User: The target is a ubiquitin-like domain-containing protein from an unclassified Candidatus Micrarchaeota, possibly just one domain of it.

Target sequence: MSEFNIKVTQTTSGKEIILAVEGDYSVSSVLEVLAENLHLKDRFVLATKENKILNPDMTLEEAEIKENQELLLIPDPTGG

Starting minibinder sequence: PTLEEQLEYFRRKFRRYFREEQQEEGEALQRIYIRMRKGKGGAKAAFLQQQQQQQASAAAVARILERNYEQALQIYVQLFEERAAAA

Where do they meet?

Advisor: All structures and outcomes here are computed predictions, with no assay behind them. The binder's first strand pairs with the target's strand from Glu16 to Ala20. Its first helix lies against the target's Thr11 to Ser13 loop, and its second crosses target Ile53, Ile74 and Pro77. Edited residues are always the binder's.

User: What about Lys38 to Arg with Arg83 to Ser? Lys38, in a loop, meets target Asp24 and Tyr25. Arg83, in the second helix, forms a salt bridge with target Asp76.

Advisor: Predicted binding is about the same, so the start remains the working design. Arg38 pairs with target Glu22 as well as Asp24, while Ser83 has no lasting contact. The effects may cancel, or both may be small.

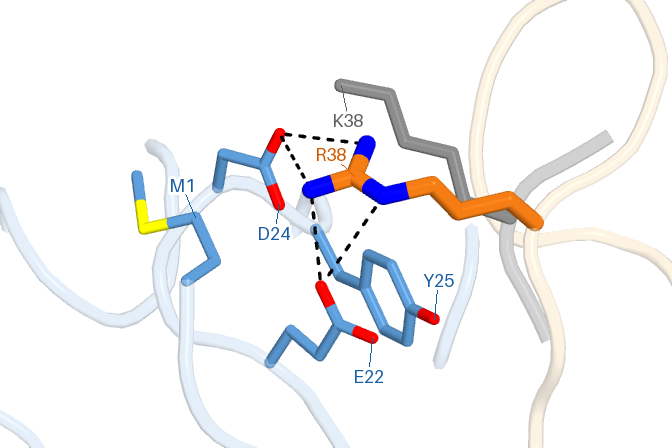
Lys38 to Arg near target Glu22, Asp24 and Tyr25, with the old side chain gray, the new one orange and target residues blue. These views use one predicted model apiece and draw its polar contacts as dashes; the text follows the consensus of the predictions, so the two can differ.

User: And Phe18 to Leu with Lys44 to Asn? Phe18, in the first helix, grazes target Thr12, and loop residue Lys44 rests against target Ser29.

Advisor: No real change is predicted, and neither edit is kept. Leu18 loses that faint contact, and Asn44 hydrogen-bonds to target Ser29. An exposed hydrogen bond competes with water, which may limit its value.

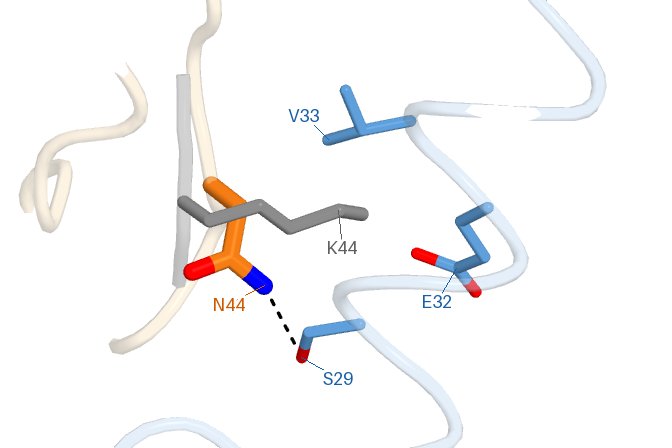
Lys44 to Asn near target Ser29, Glu32 and Val33.

User: How about Gln6 to Leu with Ile34 to Lys? Gln6, in the first helix, skims target Pro77 and Thr78. Ile34, in the pairing strand, nestles against target Ile17, Leu19 and Asn37.

Advisor: The pair brings a large predicted loss and is dropped. No reliable binding arrangement emerges. Putting a charge into a mostly hydrophobic patch is the likelier cause, though Lys34 is not tested alone.

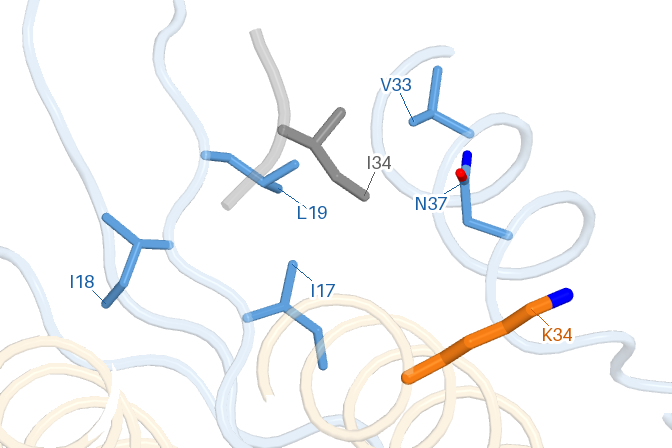
Ile34 to Lys, overlaid on the working design's pose, near target Ile17, Leu19 and Asn37.

User: Next is Arg31 to Gln with Leu65 to Tyr. Strand residue Arg31 pairs with target Glu16 and touches Ile18, but sits near the like-charged Lys7. Leu65, in the second helix, touches target Ser13.

Advisor: Predicted binding holds level, so the working design stands. Gln31 hydrogen-bonds to target Glu16, Tyr65 makes no stable contact, and binder Glu27 pairs with target Lys15. Removing a repulsion may offset the lost salt bridge.

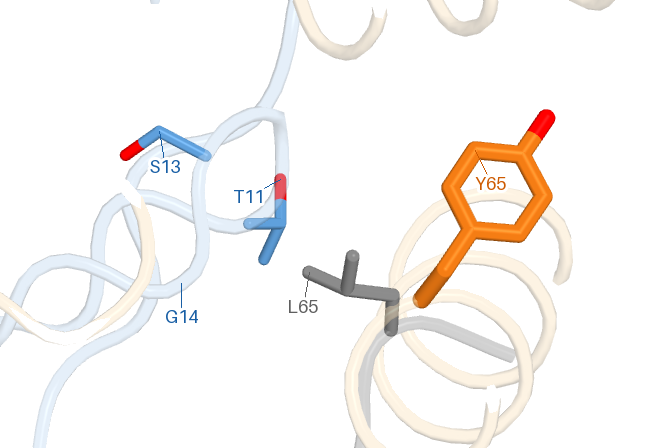
Leu65 to Tyr near target Thr11, Ser13 and Gly14.

User: What happens with Tyr17 to Gly and Glu25 to Gln, both in the first helix? Tyr17 leans on target Thr12, and Glu25 brushes target Lys15.

Advisor: The prediction hardly moves, and neither is adopted. Gly17 only grazes target Thr12, Gln25 loses contact, and binder Gln6 hydrogen-bonds to the backbone of target Thr78. The tyrosine ring appears dispensable.

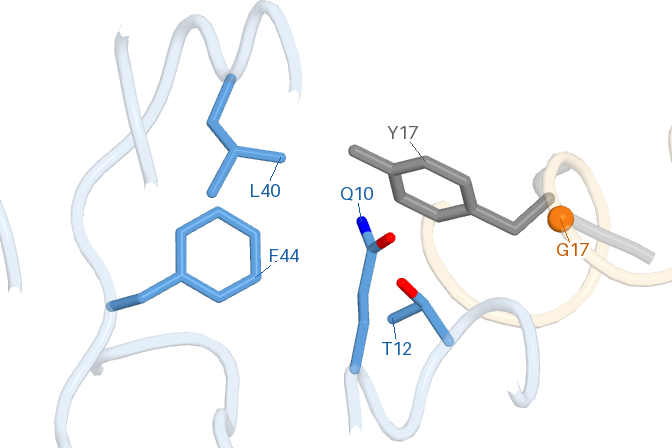
Tyr17 to Gly near target Thr12 and Phe44.

User: And Phe18 to Gln with Ile75 to Val? Phe18 grazes target Thr12. Ile75, in the second helix, sits among target Ala47, Asn51, Ile53 and Ile74.

Advisor: This variant is predicted to boost binding and becomes the working design. Gln18 touches target Thr12 and hydrogen-bonds to the backbone of Thr11, while Val75 keeps the same neighbors. Binder Tyr17 also hydrogen-bonds to target Asp42. An amide may suit the polar loop, or valine may fit more easily; the two cannot be separated.

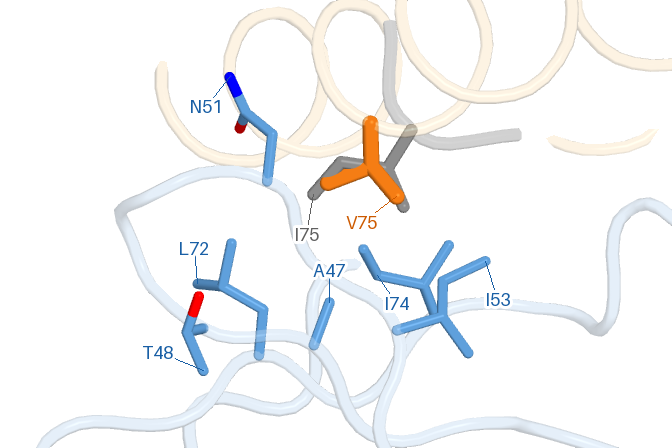
Ile75 to Val among target Ala47, Asn51, Ile53 and Ile74.

User: What about Glu21 to Asp with Ile32 to Thr? Glu21, in the first helix, touches target Thr12 and Ser13. Ile32 pairs through its backbone with target Glu16 and Ile18.

Advisor: They leave predicted binding much as it is and are set aside. Asp21 hydrogen-bonds to target Thr12, but binder Gln18 loses its bond to Thr11. Thr32 preserves the pairing, probably because threonine, like isoleucine, favors strands.

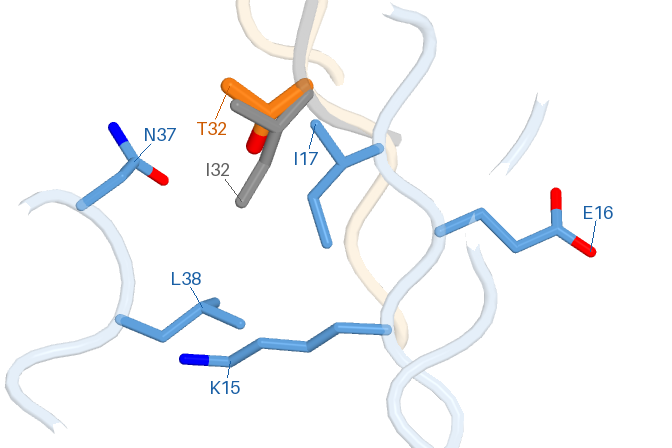
Ile32 to Thr near target Lys15, Glu16 and Ile17.

User: And Met36 to Ile with Phe80 to His? Strand residue Met36 lies among target Val21, Tyr25, Ser29, Val30 and Val33. Phe80, in the second helix, touches target Pro77.

Advisor: The predicted result is a tie, so neither is kept. Ile36 contacts target Leu19, Tyr25 and Val33 and retains the backbone pairing with Ala20; His80 loses contact. The pocket seems to accept either hydrophobic shape.

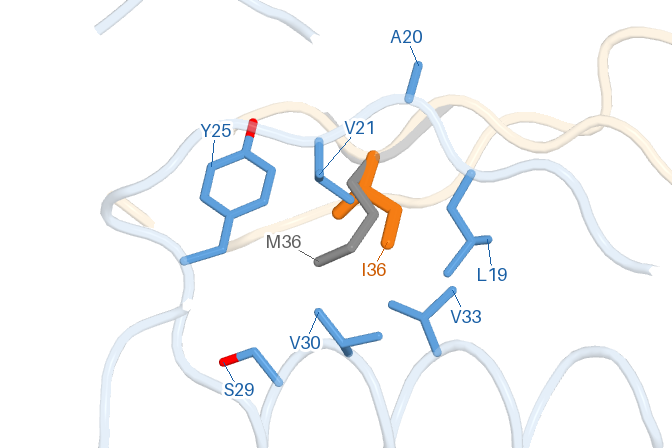
Met36 to Ile near target Leu19, Tyr25, Val30 and Val33.

User: How does Phe14 to Trp with Glu25 to Thr fare? Phe14, in the first helix, meets target Thr11, Thr12 and Pro75. Glu25 now forms a salt bridge with target Lys15.

Advisor: It gives a predicted loss and is discarded. Trp14 keeps those neighbors, Thr25 loses the bridge, and binder Gln18 and Glu21 slip off target Thr12. The bigger ring may displace the helix, and the missing charge may contribute.

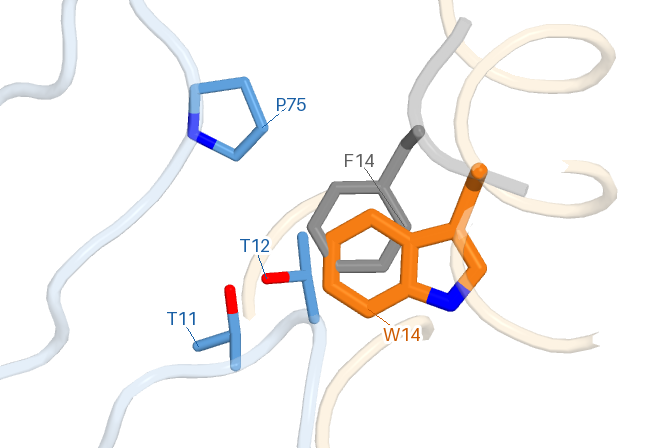
Phe14 to Trp near target Thr11, Thr12 and Pro75.

User: What of Gln71 to Ile with Glu82 to Pro, both in the second helix? Gln71 touches target Leu72, and Glu82 pairs with target Lys52.

Advisor: Together they are predicted to diminish binding, so the working design stays. Ile71 only skims target Asn51 and Leu72, and Pro82 loses the salt bridge. Lacking a backbone NH, proline may also fray the helix end.

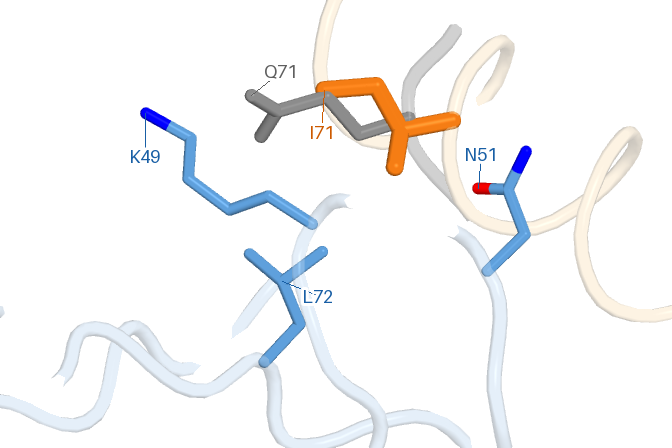
Gln71 to Ile near target Lys49, Asn51 and Leu72.

User: Then Gln18 to Met with Leu65 to Arg? Gln18 bonds to the backbone of target Thr11 and touches Thr12. Leu65 rests on target Ser13.

Advisor: A predicted loss rules this pair out. Met18 still touches target Thr12 but cannot donate the hydrogen bond, and Arg65 makes only glancing contact with Ser13. That bond and that contact each vanish in other variants without predicted cost, so the cause is uncertain.

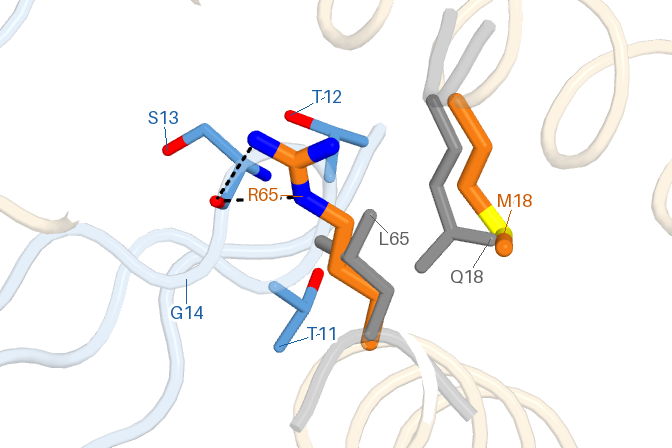
Gln18 to Met and Leu65 to Arg near target Thr11, Thr12 and Ser13.

User: And Glu21 to Ile with Lys38 to Arg? Glu21 touches target Thr12 and Ser13, while Lys38 now just brushes target Tyr25.

Advisor: Predicted binding stays flat, and neither is carried forward. Ile21 keeps the same partners. Arg38 engages target Glu22, Asp24 and Tyr25, again without evident benefit, perhaps because water weakens surface salt bridges.

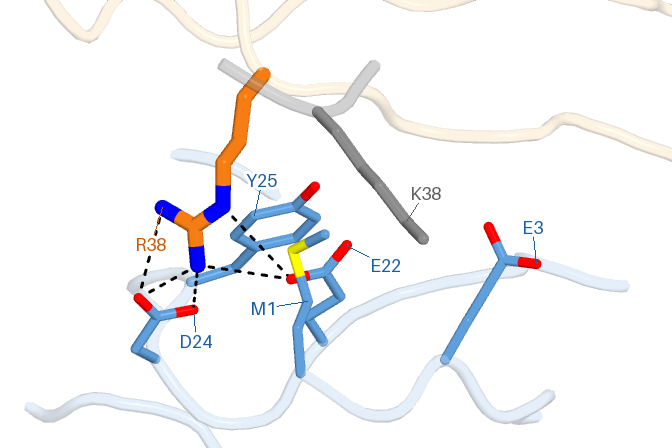
Lys38 to Arg near target Glu22, Asp24 and Tyr25.

User: What about Tyr17 to Phe with Tyr76 to Asn? Tyr17 touches target Thr12 and Pro75 and hydrogen-bonds to Asp42. Tyr76, in the second helix, covers target Ile74 and Pro77 and bonds to the backbone of Pro75.

Advisor: There is little predicted difference, so both tyrosines stay. Phe17 loses the hydrogen bond but reaches target Phe44, and Asn76 retains only Pro77. Binder Phe10 gains contact with target Ile74 and Pro75, possibly compensating.

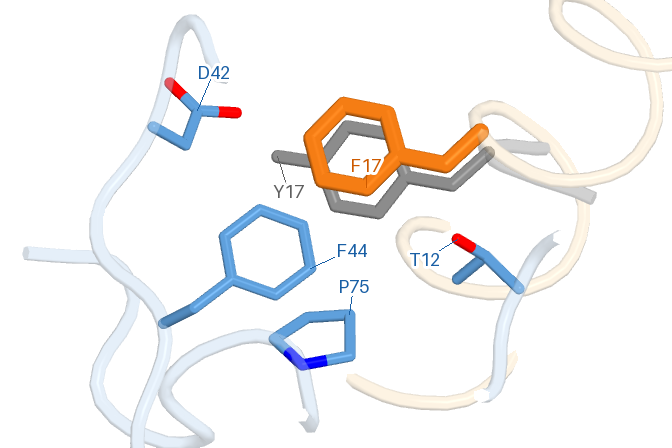
Tyr17 to Phe near target Thr12, Asp42, Phe44 and Pro75.

User: And Glu21 to Asn with Leu79 to Tyr? Glu21 lies against target Thr12 and Ser13. Leu79, in the second helix, touches target Pro77.

Advisor: A predicted gain makes this the working design. Asn21 hydrogen-bonds to both the side chain and backbone of target Thr12, and Tyr79 spreads across target Ile53, Pro77 and Thr78. An amide can bond to backbone carbonyls and rings stack well on proline, so either edit could help.

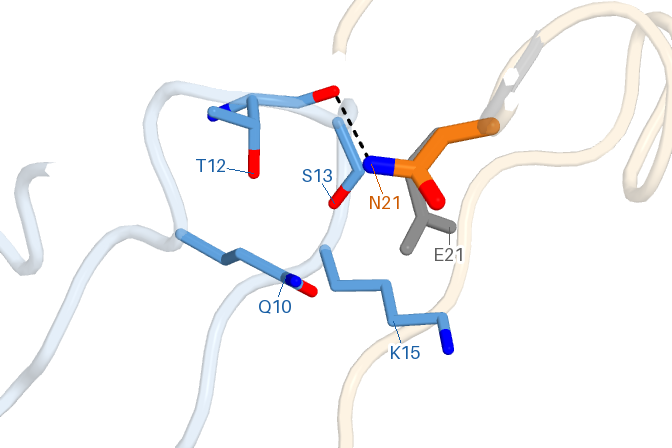
Glu21 to Asn near target Thr12 and Ser13.

User: How about Gln30 to Lys with Ala72 to Lys? Strand residue Gln30 touches target Lys15 and pairs with the backbone of Glu16. Ala72, in the second helix, faces target Ile74.

Advisor: These are predicted to diminish binding sharply and are dropped. The binder has no dependable placement. Lys72 probably forces bulk and charge into a tight spot, and Lys30 may repel target Lys15.

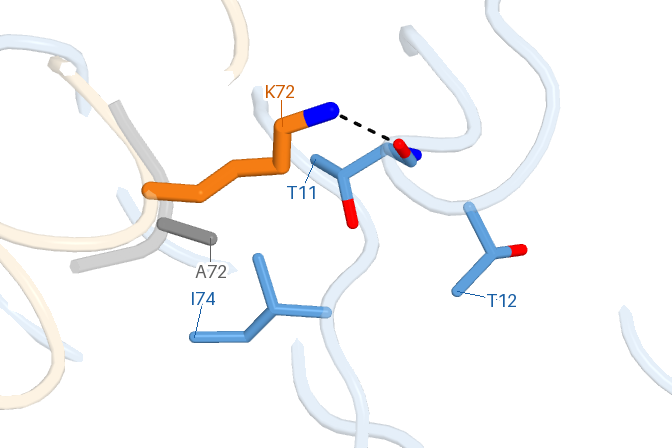
Ala72 to Lys near target Thr11, Thr12 and Ile74.

User: And Leu29 to Phe with Ala72 to Glu? Leu29, in the first strand, grazes target Gly14, and Ala72 touches target Ile74.

Advisor: The predicted loss is large, and neither is kept. Phe29 rests on target Gly14, while Glu72 touches Ile74 and hydrogen-bonds to Thr11. However, binder Phe14 leaves target Pro75, and binder Gln18 leaves the target loop. With either charge at position 72 faring poorly, crowding seems likely, though neither is tested alone.

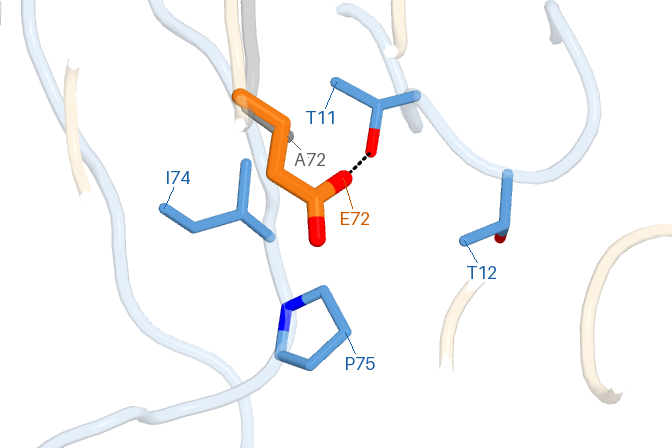
Ala72 to Glu near target Thr11, Ile74 and Pro75.

User: What about Tyr76 to Gln with Tyr79 to Phe? Tyr76 meets target Ile74, Pro75 and Pro77; Tyr79 covers target Ile53, Pro77 and Thr78.

Advisor: Both tyrosines stay, since the variant shows a predicted loss. Gln76 bonds to the backbone of target Pro77 but gives up Ile74 and Pro75. Phe79 keeps the same partners. Asn76 is tolerated in another pairing, so the contacts leave this result unexplained.

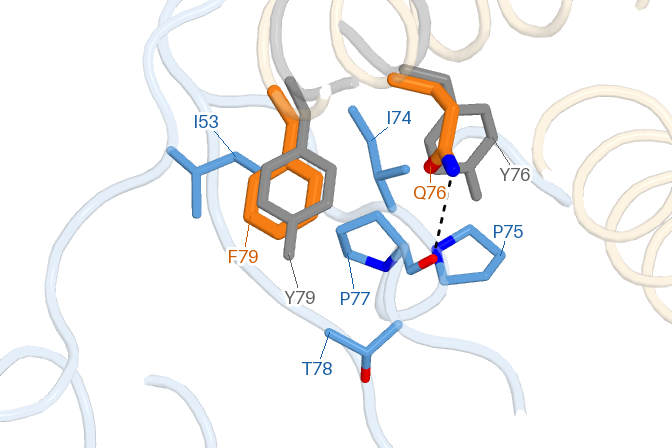
Tyr76 to Gln and Tyr79 to Phe near target Ile53, Ile74, Pro75 and Pro77.

User: And Leu29 to Met with Tyr79 to Ala? Leu29 skims target Gly14, and Tyr79 spans target Ile53, Pro77 and Thr78.

Advisor: This is predicted to diminish binding and is set aside. Met29 remains marginal, while Ala79 scarcely reaches target Ile53 and Pro77. Uncovering that patch is the likelier cause.

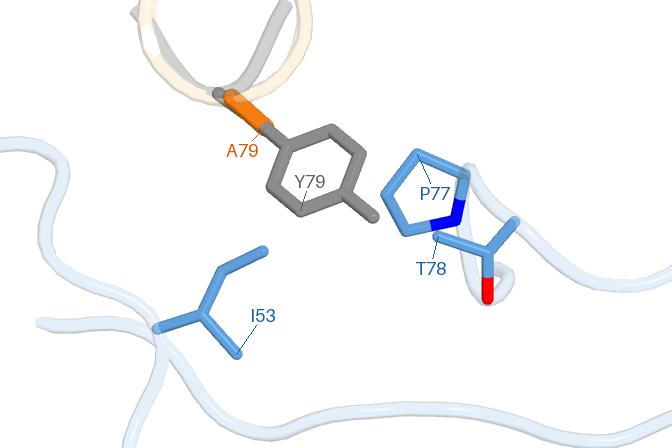
Tyr79 to Ala near target Ile53, Pro77 and Thr78.

User: How about Phe10 to Met with Tyr17 to Leu, both in the first helix? Phe10 touches target Pro77. Tyr17 contacts target Thr12 and Pro75 and hydrogen-bonds to Asp42.

Advisor: The pair yields a predicted gain and is kept. Met10 reaches target Pro75 and Pro77, and Leu17 keeps its neighbors without the hydrogen bond. Binder Gln30 extends the strand pairing to target Gly14. Slimmer hydrophobic side chains may let the binder settle better, though neither edit is isolated.

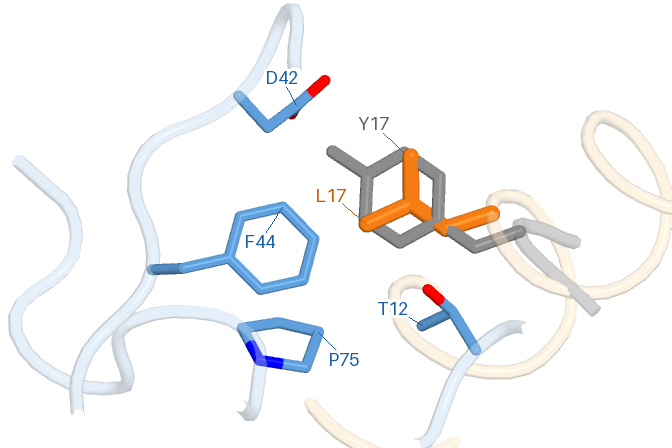
Tyr17 to Leu near target Thr12, Asp42 and Pro75.

User: Which design is best overall, and what does this target want?

Advisor: That last variant is best, with a large predicted gain over the start and a confidently modelled interface. It carries Met10, Leu17, Gln18, Asn21, Val75 and Tyr79.

Final sequence: PTLEEQLEYMRRKFRRLQRENQQEEGEALQRIYIRMRKGKGGAKAAFLQQQQQQQASAAAVARILERNYEQALQVYVQYFEERAAAA

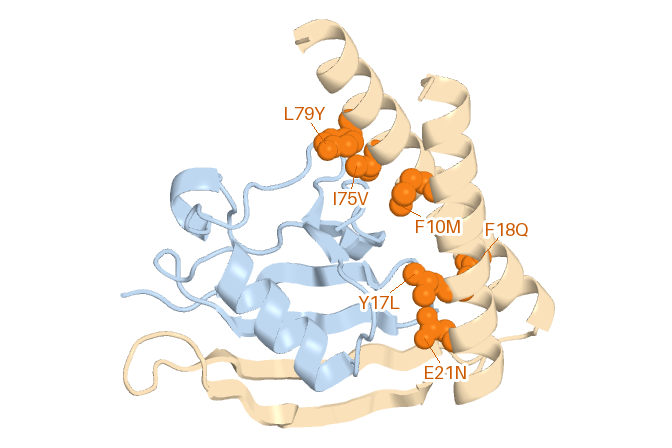
The final complex, target pale blue and binder pale orange, with side chains that differ from the start as orange spheres.

The predictions favor a binder strand paired with target Gly14 to Ala20, with hydrophobic side chains at binder positions 34 and 36 against target Ile17, Leu19 and Val33. In the first helix, they favor Met10, Phe14 and Leu17 around target Pro75, and amides at 18 and 21 beside target Thr12. In the second, they favor a small Ala72 and a compact Val75 against target Ile74, with Tyr79 over Ile53 and Pro77.

Because the edits come in pairs, individual preferences remain inferences. The clearest things to avoid are lysine at binder position 34 and long, charged side chains at 72. Tryptophan at 14, alanine at 79 and proline at 82 also look unfavorable, while extra salt bridges from position 38 bring no evident predicted gain.